# Mutating an antibody Fv against a Microvirga DUF6894 protein

The target was a DUF6894 domain-containing protein from Microvirga.

Target sequence: MPRHYFHCTNGVDLVVDRRGRRVHPQRLERAAAHVAGSLMSGLPDLVDWSDWLVNVYDSDGSVVAIVPFCNAHA

Starting Fv, numbered sequentially along each chain: VH: QVQLQQPGAELVRPGASVKLSCKASGYTFTYYFMNWFKQRPDQGLEWIGRINSYTGRTHYNQKFKDKAILTVDRSSSTAYMQLSSLTSEDSAVYYCTRIGFDIGTLQLKEYWGQGTSVTVSS VL: DVVMTQTPLSLPVSLGDQASISCRSSQTLLGSNGNTYLHWYLQKPGQSPKLLIYKASNRDSGVPDRFSGSGSGTDFTLKISRVEAEDLGVYFCSQIYQFPYTFGGGTKLEIK

Predicted complex (target, then binder):
């Protein structure tokens, strides 16, 4: 399974996924939604996530999926 | 190569509206945010607002809330700013900028258009 | 709004001199994540601004190492160890800590 990196950003902040995860390509959006959900649940309810995106990178450094936090259903 | 193409100049009449374009190339438009700035010759830079190119969500400097409307056209990779009810105080150079992270370096990268000089005169 | 105060307004130098530009913010730019949301830009005559230093001390790619940024909290400094002709122009600091993003008034680096 190829390794993918699930970096989260609002344009000025970056939450880096340094390790990445081996994920089947057909499951990338579901995995990204889980990453977004975990980040949102780990912080106070007052954080405004509305501009946050998960940018899913492959091992070559290309973005292969984008998942807005507001559309995540983890 | 990343480029943000803006028209060089716009001549407009007081009270009119103008829609400034910023055509992006050399990257995937929806991966990044687009910011807009105003610069007058005798003043520094002012941030007008930004738009999320993927979601279309905007944040405005309150000073420009009733002056500027930011939009994107994802199919043409173009960001727009409409300025309304123009006065001489709107005569300035307007820049678009792209912000995003380069994954290989984990660095924030900014690219600037060359700017559009808007002149409001009768 | 976060007020950004730059000094000096004009900085005349001879080529080869060291130059130092100060920027002060009206409130801390240090985020809870440890990042400092202060950037430095250079605008050369007839050009758009160009990022030099991001997050107070990190050089953008392609920026010569004679440029260095330092400081934390509310007080920041940009230093140029040996000024070259291509360094002339107006330097701005900016904060991207909170909306609206704001800029210092600029420092003109000029020969003499």
């Amino acid at each position: 399974m190829p390794r993918h990196y699930f970096h989260c950003t609002n344009g000025v902040d970056l939450v880096v996924d340094r390790r990445g995860r081996r994920v089947h390509p057909q499951r990338l959006e579901r995995a990204a939604a889980h990453v977004a959900g975990s980040l949102m649940s780990g912080l106070p309810d007052l954080v405004d996530w509305s501009d946050w995106l998960v940018n899913v990178y492959d091992s070559d450094g290309s973005v292969v999926a984008i998942v807005p936090f507001c559309n995540a259903h983890a | 190569q990343v480029q943000l193409q803006q028209p060089g100049a716009e001549l407009v009449r007081p009270g009119a509206s103008v829609k400034l374009s910023c055509k992006a190339s050399g990257y995937t438009f929806t991966y990044y945010f687009m910011n807009w700035f105003k610069q007058r010759p005798d003043q520094g830079l002012e941030w007008i607002g930004r738009i999320n190119s993927y979601t279309g969500r905007t944040h405005y400097n309150q000073k420009f809330k009733d002056k500027a409307i930011l939009t994107v056209d994802r199919s043409s990779s173009t960001a727009y700013m409409q300025l309304s009810s123009l006065t001489s105080e709107d005569s300035a150079v307007y820049y678009c900028t792209r912000i995003g992270f380069d994954i290989g370096t984990l660095q924030l990268k900014e690219y600037w258009g060359q700017g559009t000089s808007v002149t409001v005169s009768s | 709004d976060v007020v950004m105060t730059q000094t000096p307004l004009s900085l005349p130098v001879s080529l080869g001199d060291q130059a130092s530009i100060s920027c002060r913010s009206s409130q801390t730019l240090l985020g809870s994540n440890g990042n400092t949301y202060l950037h430095w830009y250079l605008q050369k005559p007839g050009q758009s601004p160009k990022l030099l230093i991001y997050k107070a001390s990190n050089r953008d790619s392609g920026v010569p190492d004679r440029f260095s940024g330092s400081g934390s909290g509310t007080d920041f400094t940009l230093k140029i160890s040996r000024v070259e002709a291509e360094d002339l122009g107006v330097y701005f600091c900016s904060q991207i800590y909170q909306f609206p993003y704001t800029f210092g008034g600029g420092t003109k680096l000029e020969i003499k």

All structures and binding outcomes here were computed predictions, not measurements.

Step 1. The variant combining heavy-chain Gln107 to Leu with light-chain Phe99 to Arg was predicted to bind worse than the starting design and was dropped. Heavy-chain position 107 made no lasting target contact with either side chain. The new CDR-L3 arginine formed salt bridges with target Asp48 and Asp51, but other contacts disappeared, including the hydrogen bond from heavy-chain Arg57 to target Ser50. Those aspartates already had arginine partners, so another may have crowded the site with positive charge.

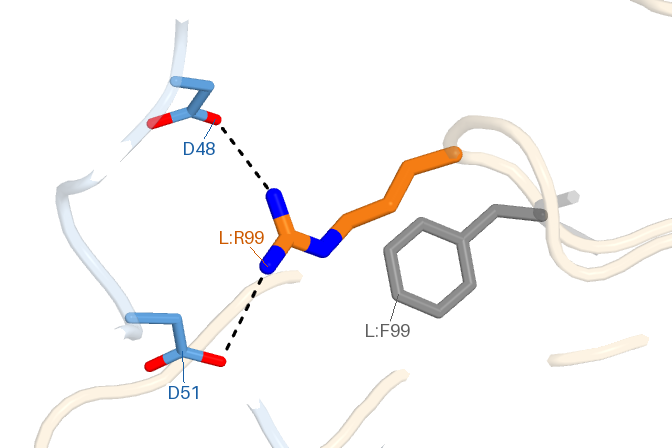
Light-chain Phe99 to Arg, with the old side chain in gray, the new one in orange, and target Asp48 and Asp51 in blue. Here and below, any dashes link polar atoms that lie close in one sampled model; the text goes by what most predictions agree on, which may be fewer bonds.

Step 2. Computed against the starting design, heavy-chain Phe33 to Leu was negative for binding. The CDR-H1 ring had rested against target loop residues Asn10, Gly11 and Asp51, whereas leucine reached only Asp51. Heavy-chain Arg50 also lost its hydrogen bond to the target Asn10 backbone. A broad ring seemed better suited to spanning both loops, and phenylalanine stayed.

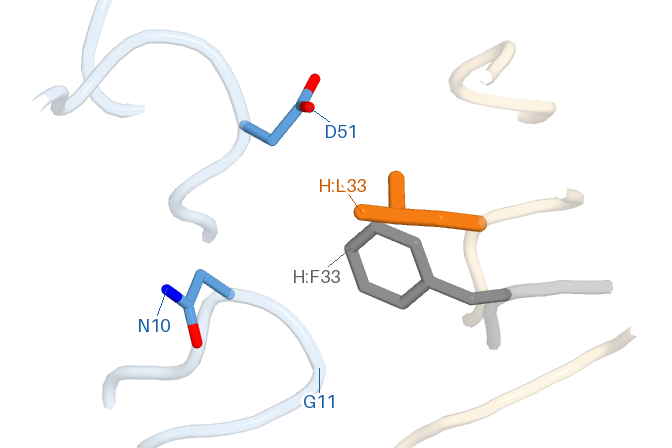
Heavy-chain Phe33 to Leu, beside target Asn10, Gly11 and Asp51.

Step 3. For the variant with heavy-chain Asn52 to Arg and Tyr54 to Trp, predicted binding deteriorated, and neither mutation was kept. In CDR-H2, Asn52 had only grazed target Asp51 and Leu53, while Tyr54 covered a hydrophobic strand surface of target Leu53, Ile66 and Pro68. The variant could not be placed reliably on the target. Added bulk was a possible cause, although either mutation could have been responsible.

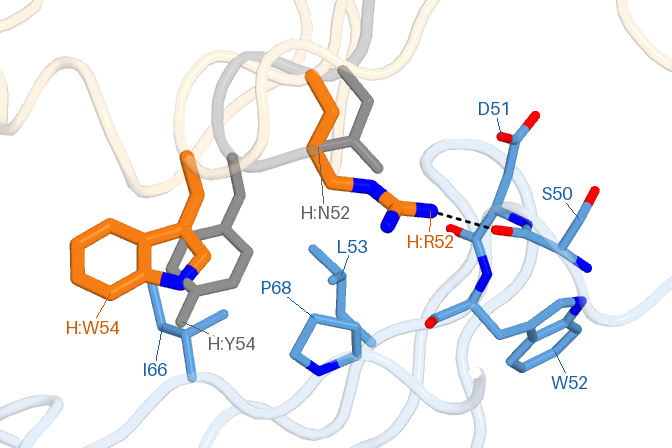
Heavy-chain Asn52 to Arg and Tyr54 to Trp, with target residues including Asp51, Leu53, Ile66 and Pro68.

Step 4. When light-chain Tyr101 to Phe was introduced, the modelled complex was about as tight as before. Both CDR-L3 rings merely brushed target Val12, suggesting that the tyrosine hydroxyl contributed little. The starting Fv remained the best design so far.

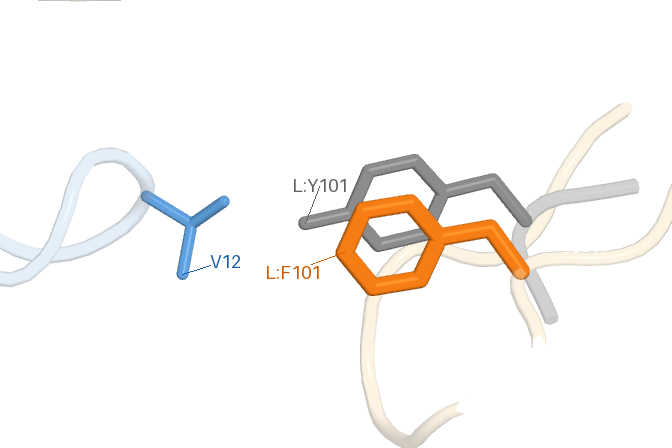
Light-chain Tyr101 to Phe, beside target Val12.

Step 5. With heavy-chain Arg57 to Ile, predicted binding was roughly preserved, and the mutation was not carried forward. The CDR-H2 arginine had formed salt bridges with target Asp48 and Asp51 and a hydrogen bond to Ser50; isoleucine only skimmed Ser50 and Asp51. Charged groups must shed water to pair up, which may explain why these attractive-looking contacts were worth so little overall.

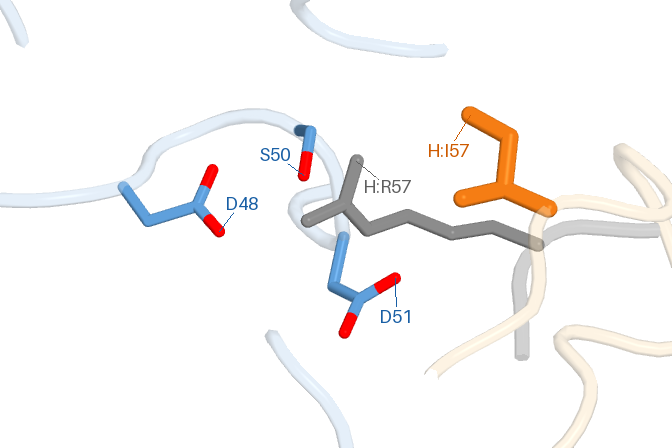
Heavy-chain Arg57 to Ile, with target Asp48, Ser50 and Asp51.

Step 6. Tested together, heavy-chain Arg50 to Pro and Phe101 to Tyr came out far behind the best design so far in predicted binding and were discarded. Arg50, in CDR-H2, had linked two target loops through a hydrogen bond to the Asn10 backbone and a salt bridge with Asp51. Phe101, in CDR-H3, had lain against target Thr9, Val12, Asp13 and Leu14. No dependable complex emerged. Proline could supply neither of arginine's interactions, but its effect could not be separated from that of the tyrosine.

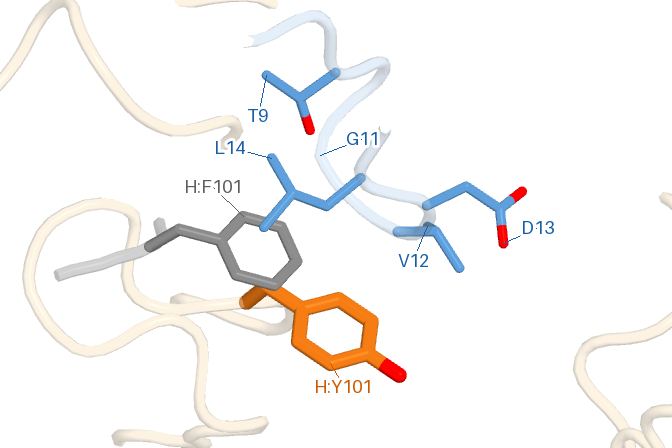
Heavy-chain Phe101 to Tyr, with target Thr9 and Gly11 through Leu14.

Step 7. The variant with heavy-chain Phe33 to Tyr and Gln107 to Leu was predicted to bind better and became the best design so far. Tyr33 kept the ring contacts with target Asn10, Gly11 and Asp51 and added a hydrogen bond to the Asp51 backbone. Heavy-chain Asn52 also gained a hydrogen bond to that aspartate, while heavy-chain His59 traded its own for packing, and heavy-chain Leu106 reached target Tyr57. Leu107 made no persistent contact, so tyrosine offered the more direct explanation, but neither mutation was tested alone.

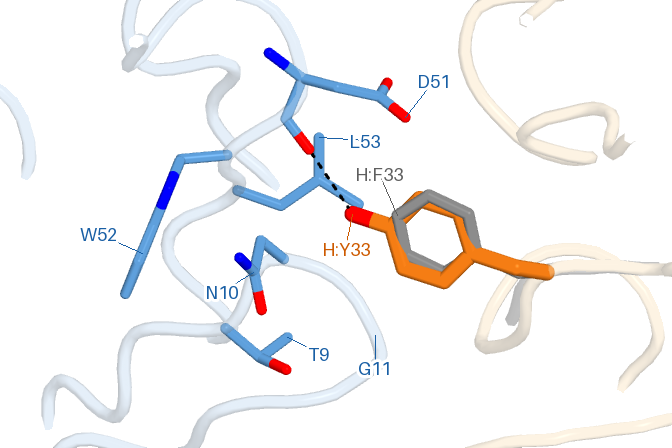
Heavy-chain Phe33 to Tyr, with target Thr9 through Gly11 and Asp51 through Leu53.

Step 8. Computed against this new best design, heavy-chain Phe101 to Ile was strongly negative for binding and was rejected. Isoleucine still met target Val12 and Leu14 and even gained a backbone-to-backbone hydrogen bond with Gly11. However, it lost target Asp13, and heavy-chain Leu106 lost target Tyr57. The smaller, branched side chain probably could not replace the flat ring's coverage of this loop.

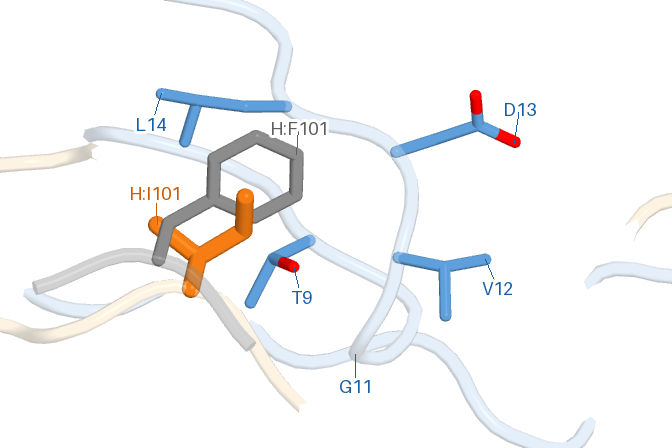
Heavy-chain Phe101 to Ile, with target Thr9 and Gly11 through Leu14.

Step 9. For the variant with light-chain Asn33 to Tyr and Tyr101 to Thr, predicted binding deteriorated sharply, so both were set aside. Asn33, in CDR-L1, had hydrogen-bonded to target Asp13, and Tyr101 had lightly touched target Val12. Without a trustworthy model of the variant complex, the cause remained open. A bulky ring might have disrupted the polar contact, or threonine might have removed support that phenylalanine preserved in step 4.

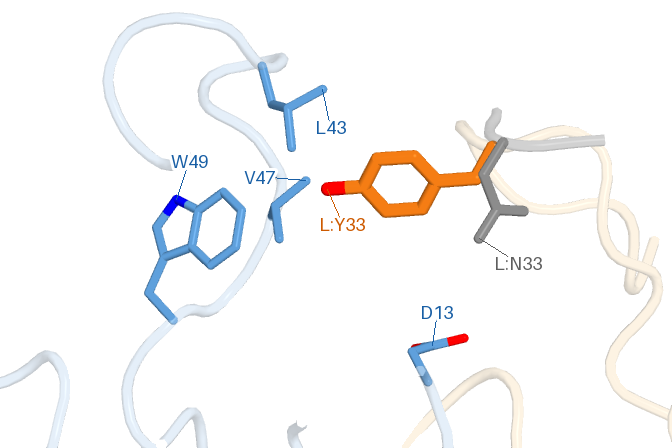
Light-chain Asn33 to Tyr, with target Asp13, Leu43, Val47 and Trp49.

Step 10. With heavy-chain Arg50 to Lys, predicted binding was greatly diminished, and arginine was retained. The variant had no well-defined position on the target despite keeping the positive charge. Arginine's broad guanidinium group can donate hydrogen bonds in several directions, and it probably bridged the target Asn10 backbone and Asp51 in a way that lysine's single amine could not.

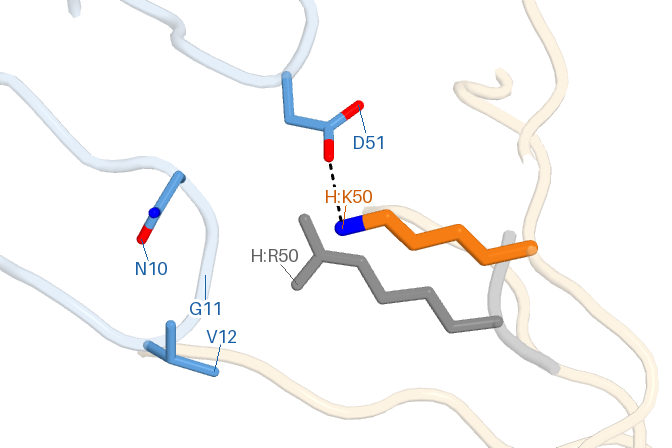
Heavy-chain Arg50 to Lys, with target Asn10, Gly11, Val12 and Asp51.

Step 11. Tested as a pair, heavy-chain Thr30 to Ala and Tyr31 to Lys fell behind the best design so far in predicted binding and were not kept. In CDR-H1, alanine lost threonine's faint contact with target Ile66. Lysine still lay against target Val63 but gave up tyrosine's hydrogen bond to that backbone and its contact with Ile66. Heavy-chain Tyr33 and Tyr54 gained contact with target Leu53, apparently too little to offset poorer coverage of the hydrophobic patch.

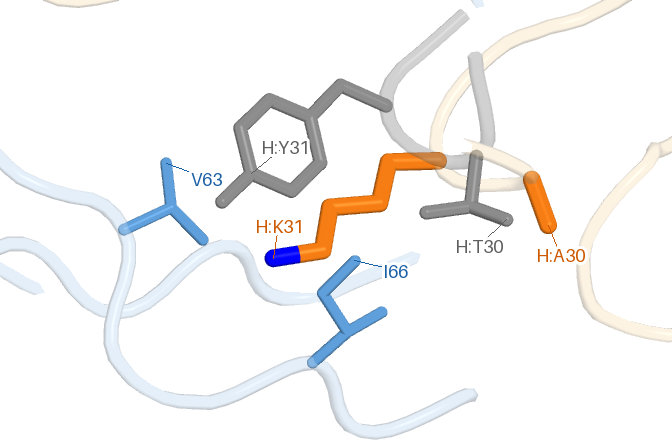
Heavy-chain Thr30 to Ala and Tyr31 to Lys, beside target Val63 and Ile66.

Step 12. The heavy-chain Gly100 to Trp variant was predicted to bind far worse and was discarded. This CDR-H3 glycine had made only glancing contact with target Gly11, and the mutant yielded no reliable bound arrangement. There may have been no room for a large ring, or the antibody loop may have needed glycine's backbone flexibility.

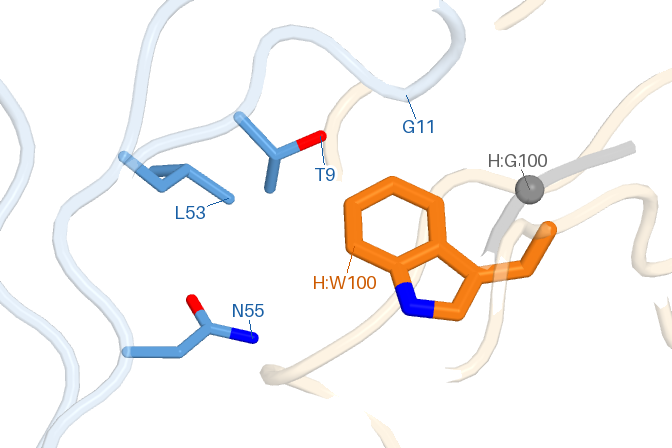
Heavy-chain Gly100 to Trp, with target Thr9, Gly11, Leu53 and Asn55.

Step 13. Computed against the best design so far, heavy-chain Arg50 to Lys with Tyr54 to Asn was strongly negative for binding and was dropped. Arg50 had held target Asn10 and Asp51, while Tyr54 had covered target Ile66 and Pro68 and hydrogen-bonded to the Ile66 backbone. The new contacts could not be established. Because the lysine alone had caused a large predicted loss in step 10, this result said little about the asparagine.

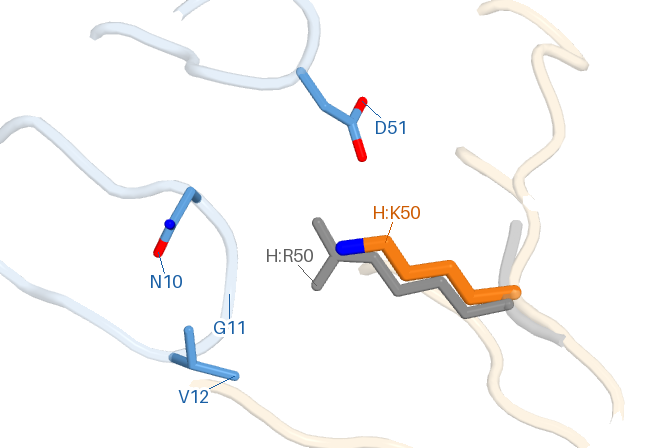
Heavy-chain Arg50 to Lys, with the variant laid onto the earlier design's pose beside target Asn10, Gly11, Val12 and Asp51.

Step 14. For heavy-chain Ile99 to Leu, predicted binding deteriorated, and isoleucine stayed. The CDR-H3 isoleucine had scarcely reached target Gly11, whereas leucine settled against target Val12. These contacts did not explain the decline, although moving the side chain's branch point might have affected the antibody loop's shape.

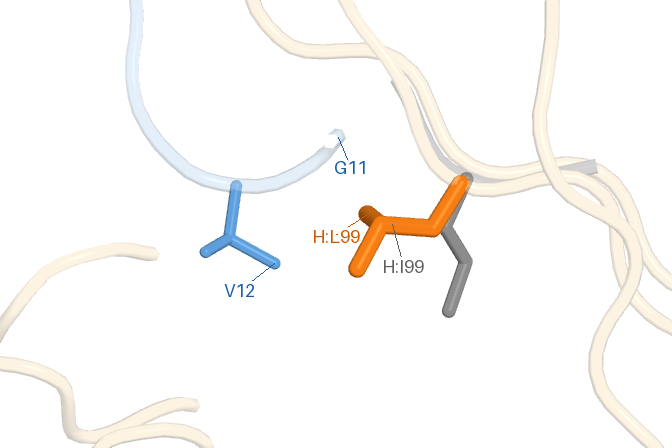
Heavy-chain Ile99 to Leu, beside target Gly11 and Val12.

Step 15. When heavy-chain Gly100 to Phe was introduced, the complex was predicted to be far weaker, and glycine was retained. As with tryptophan, replacing the small residue beside target Gly11 left the binding geometry unresolved. Both results suggested that this position could not accommodate a ring, though smaller replacements had not been tried.

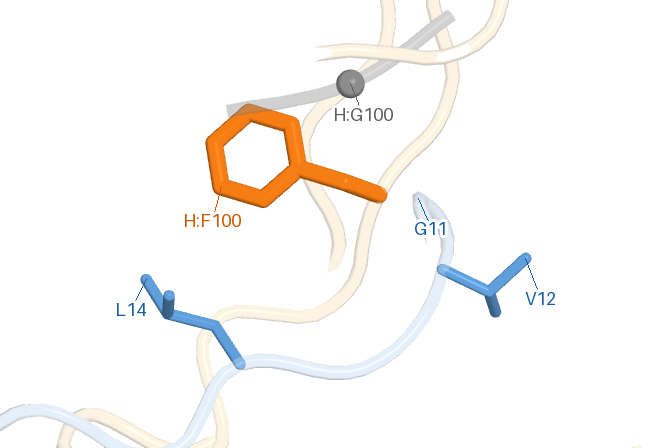
Heavy-chain Gly100 to Phe, with target Gly11, Val12 and Leu14.

Step 16. With heavy-chain Phe29 to Asp, predicted binding was enhanced, and the mutation was kept. Neither side chain consistently touched the target. Elsewhere, heavy-chain Tyr54, Ile99 and Phe101 gained contacts with target Leu53, Gly11 and His7, respectively. Heavy-chain Tyr31 lost its hydrogen bond to target Val63, and heavy-chain Arg57 and His59 stopped resting against target Asp51. Position 29 usually points inward to support CDR-H1, so the mutation may have acted indirectly by shifting how the antibody loops sat.

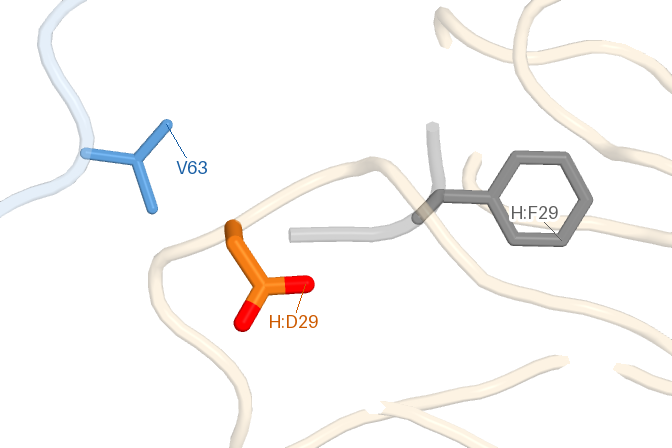
Heavy-chain Phe29 to Asp, with the old binder laid onto the new pose and target Val63 shown.

The best design overall carried heavy-chain Phe29 to Asp, Phe33 to Tyr and Gln107 to Leu. It was predicted to bind far better than the starting Fv, and its interface was modelled with confidence.

Final Fv: VH: QVQLQQPGAELVRPGASVKLSCKASGYTDTYYYMNWFKQRPDQGLEWIGRINSYTGRTHYNQKFKDKAILTVDRSSSTAYMQLSSLTSEDSAVYYCTRIGFDIGTLLLKEYWGQGTSVTVSS VL: DVVMTQTPLSLPVSLGDQASISCRSSQTLLGSNGNTYLHWYLQKPGQSPKLLIYKASNRDSGVPDRFSGSGSGTDFTLKISRVEAEDLGVYFCSQIYQFPYTFGGGTKLEIK

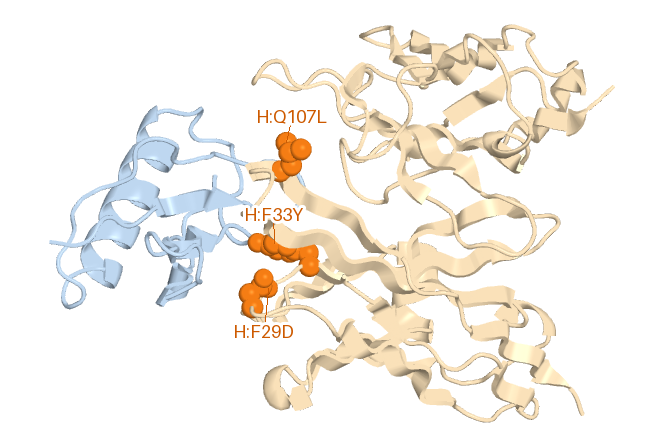
The whole final complex, with the target in pale blue, the binder in pale orange and side chains that differ from the start as orange spheres.

The predictions favored a binder that joined the target loops around Asn10 and Asp51, using arginine at heavy-chain position 50 and an aromatic ring at 33. In the final model, that tyrosine hydrogen-bonded to the backbones of target Thr9 and Asp51. They also favored phenylalanine at heavy-chain 101, which ended against target His7, Leu14 and Tyr57, preceded by isoleucine at 99 and glycine at 100.

Around this core, heavy-chain Tyr31 and Tyr54 covered the hydrophobic surface around target Ile66, although each was only ever mutated alongside another residue. Heavy-chain Leu108 lay along the target's Gly11 loop, and light-chain Asn35, Tyr37 and Lys55 supplied polar partners for target Asp13, none of them tested by mutation. Aspartate at heavy-chain 29 was favored without direct contact, while the contribution of heavy-chain Leu107 remained unresolved. Heavy-chain 57 tolerated isoleucine, and light-chain 101 tolerated phenylalanine.

The predictions argued against replacing heavy-chain Arg50 even with lysine, putting a ring at heavy-chain 100, or exchanging the rings at heavy-chain 33 and 101 for branched aliphatic side chains. More tentatively, since the evidence came from paired mutations, they disfavored adding further arginines near target Asp51.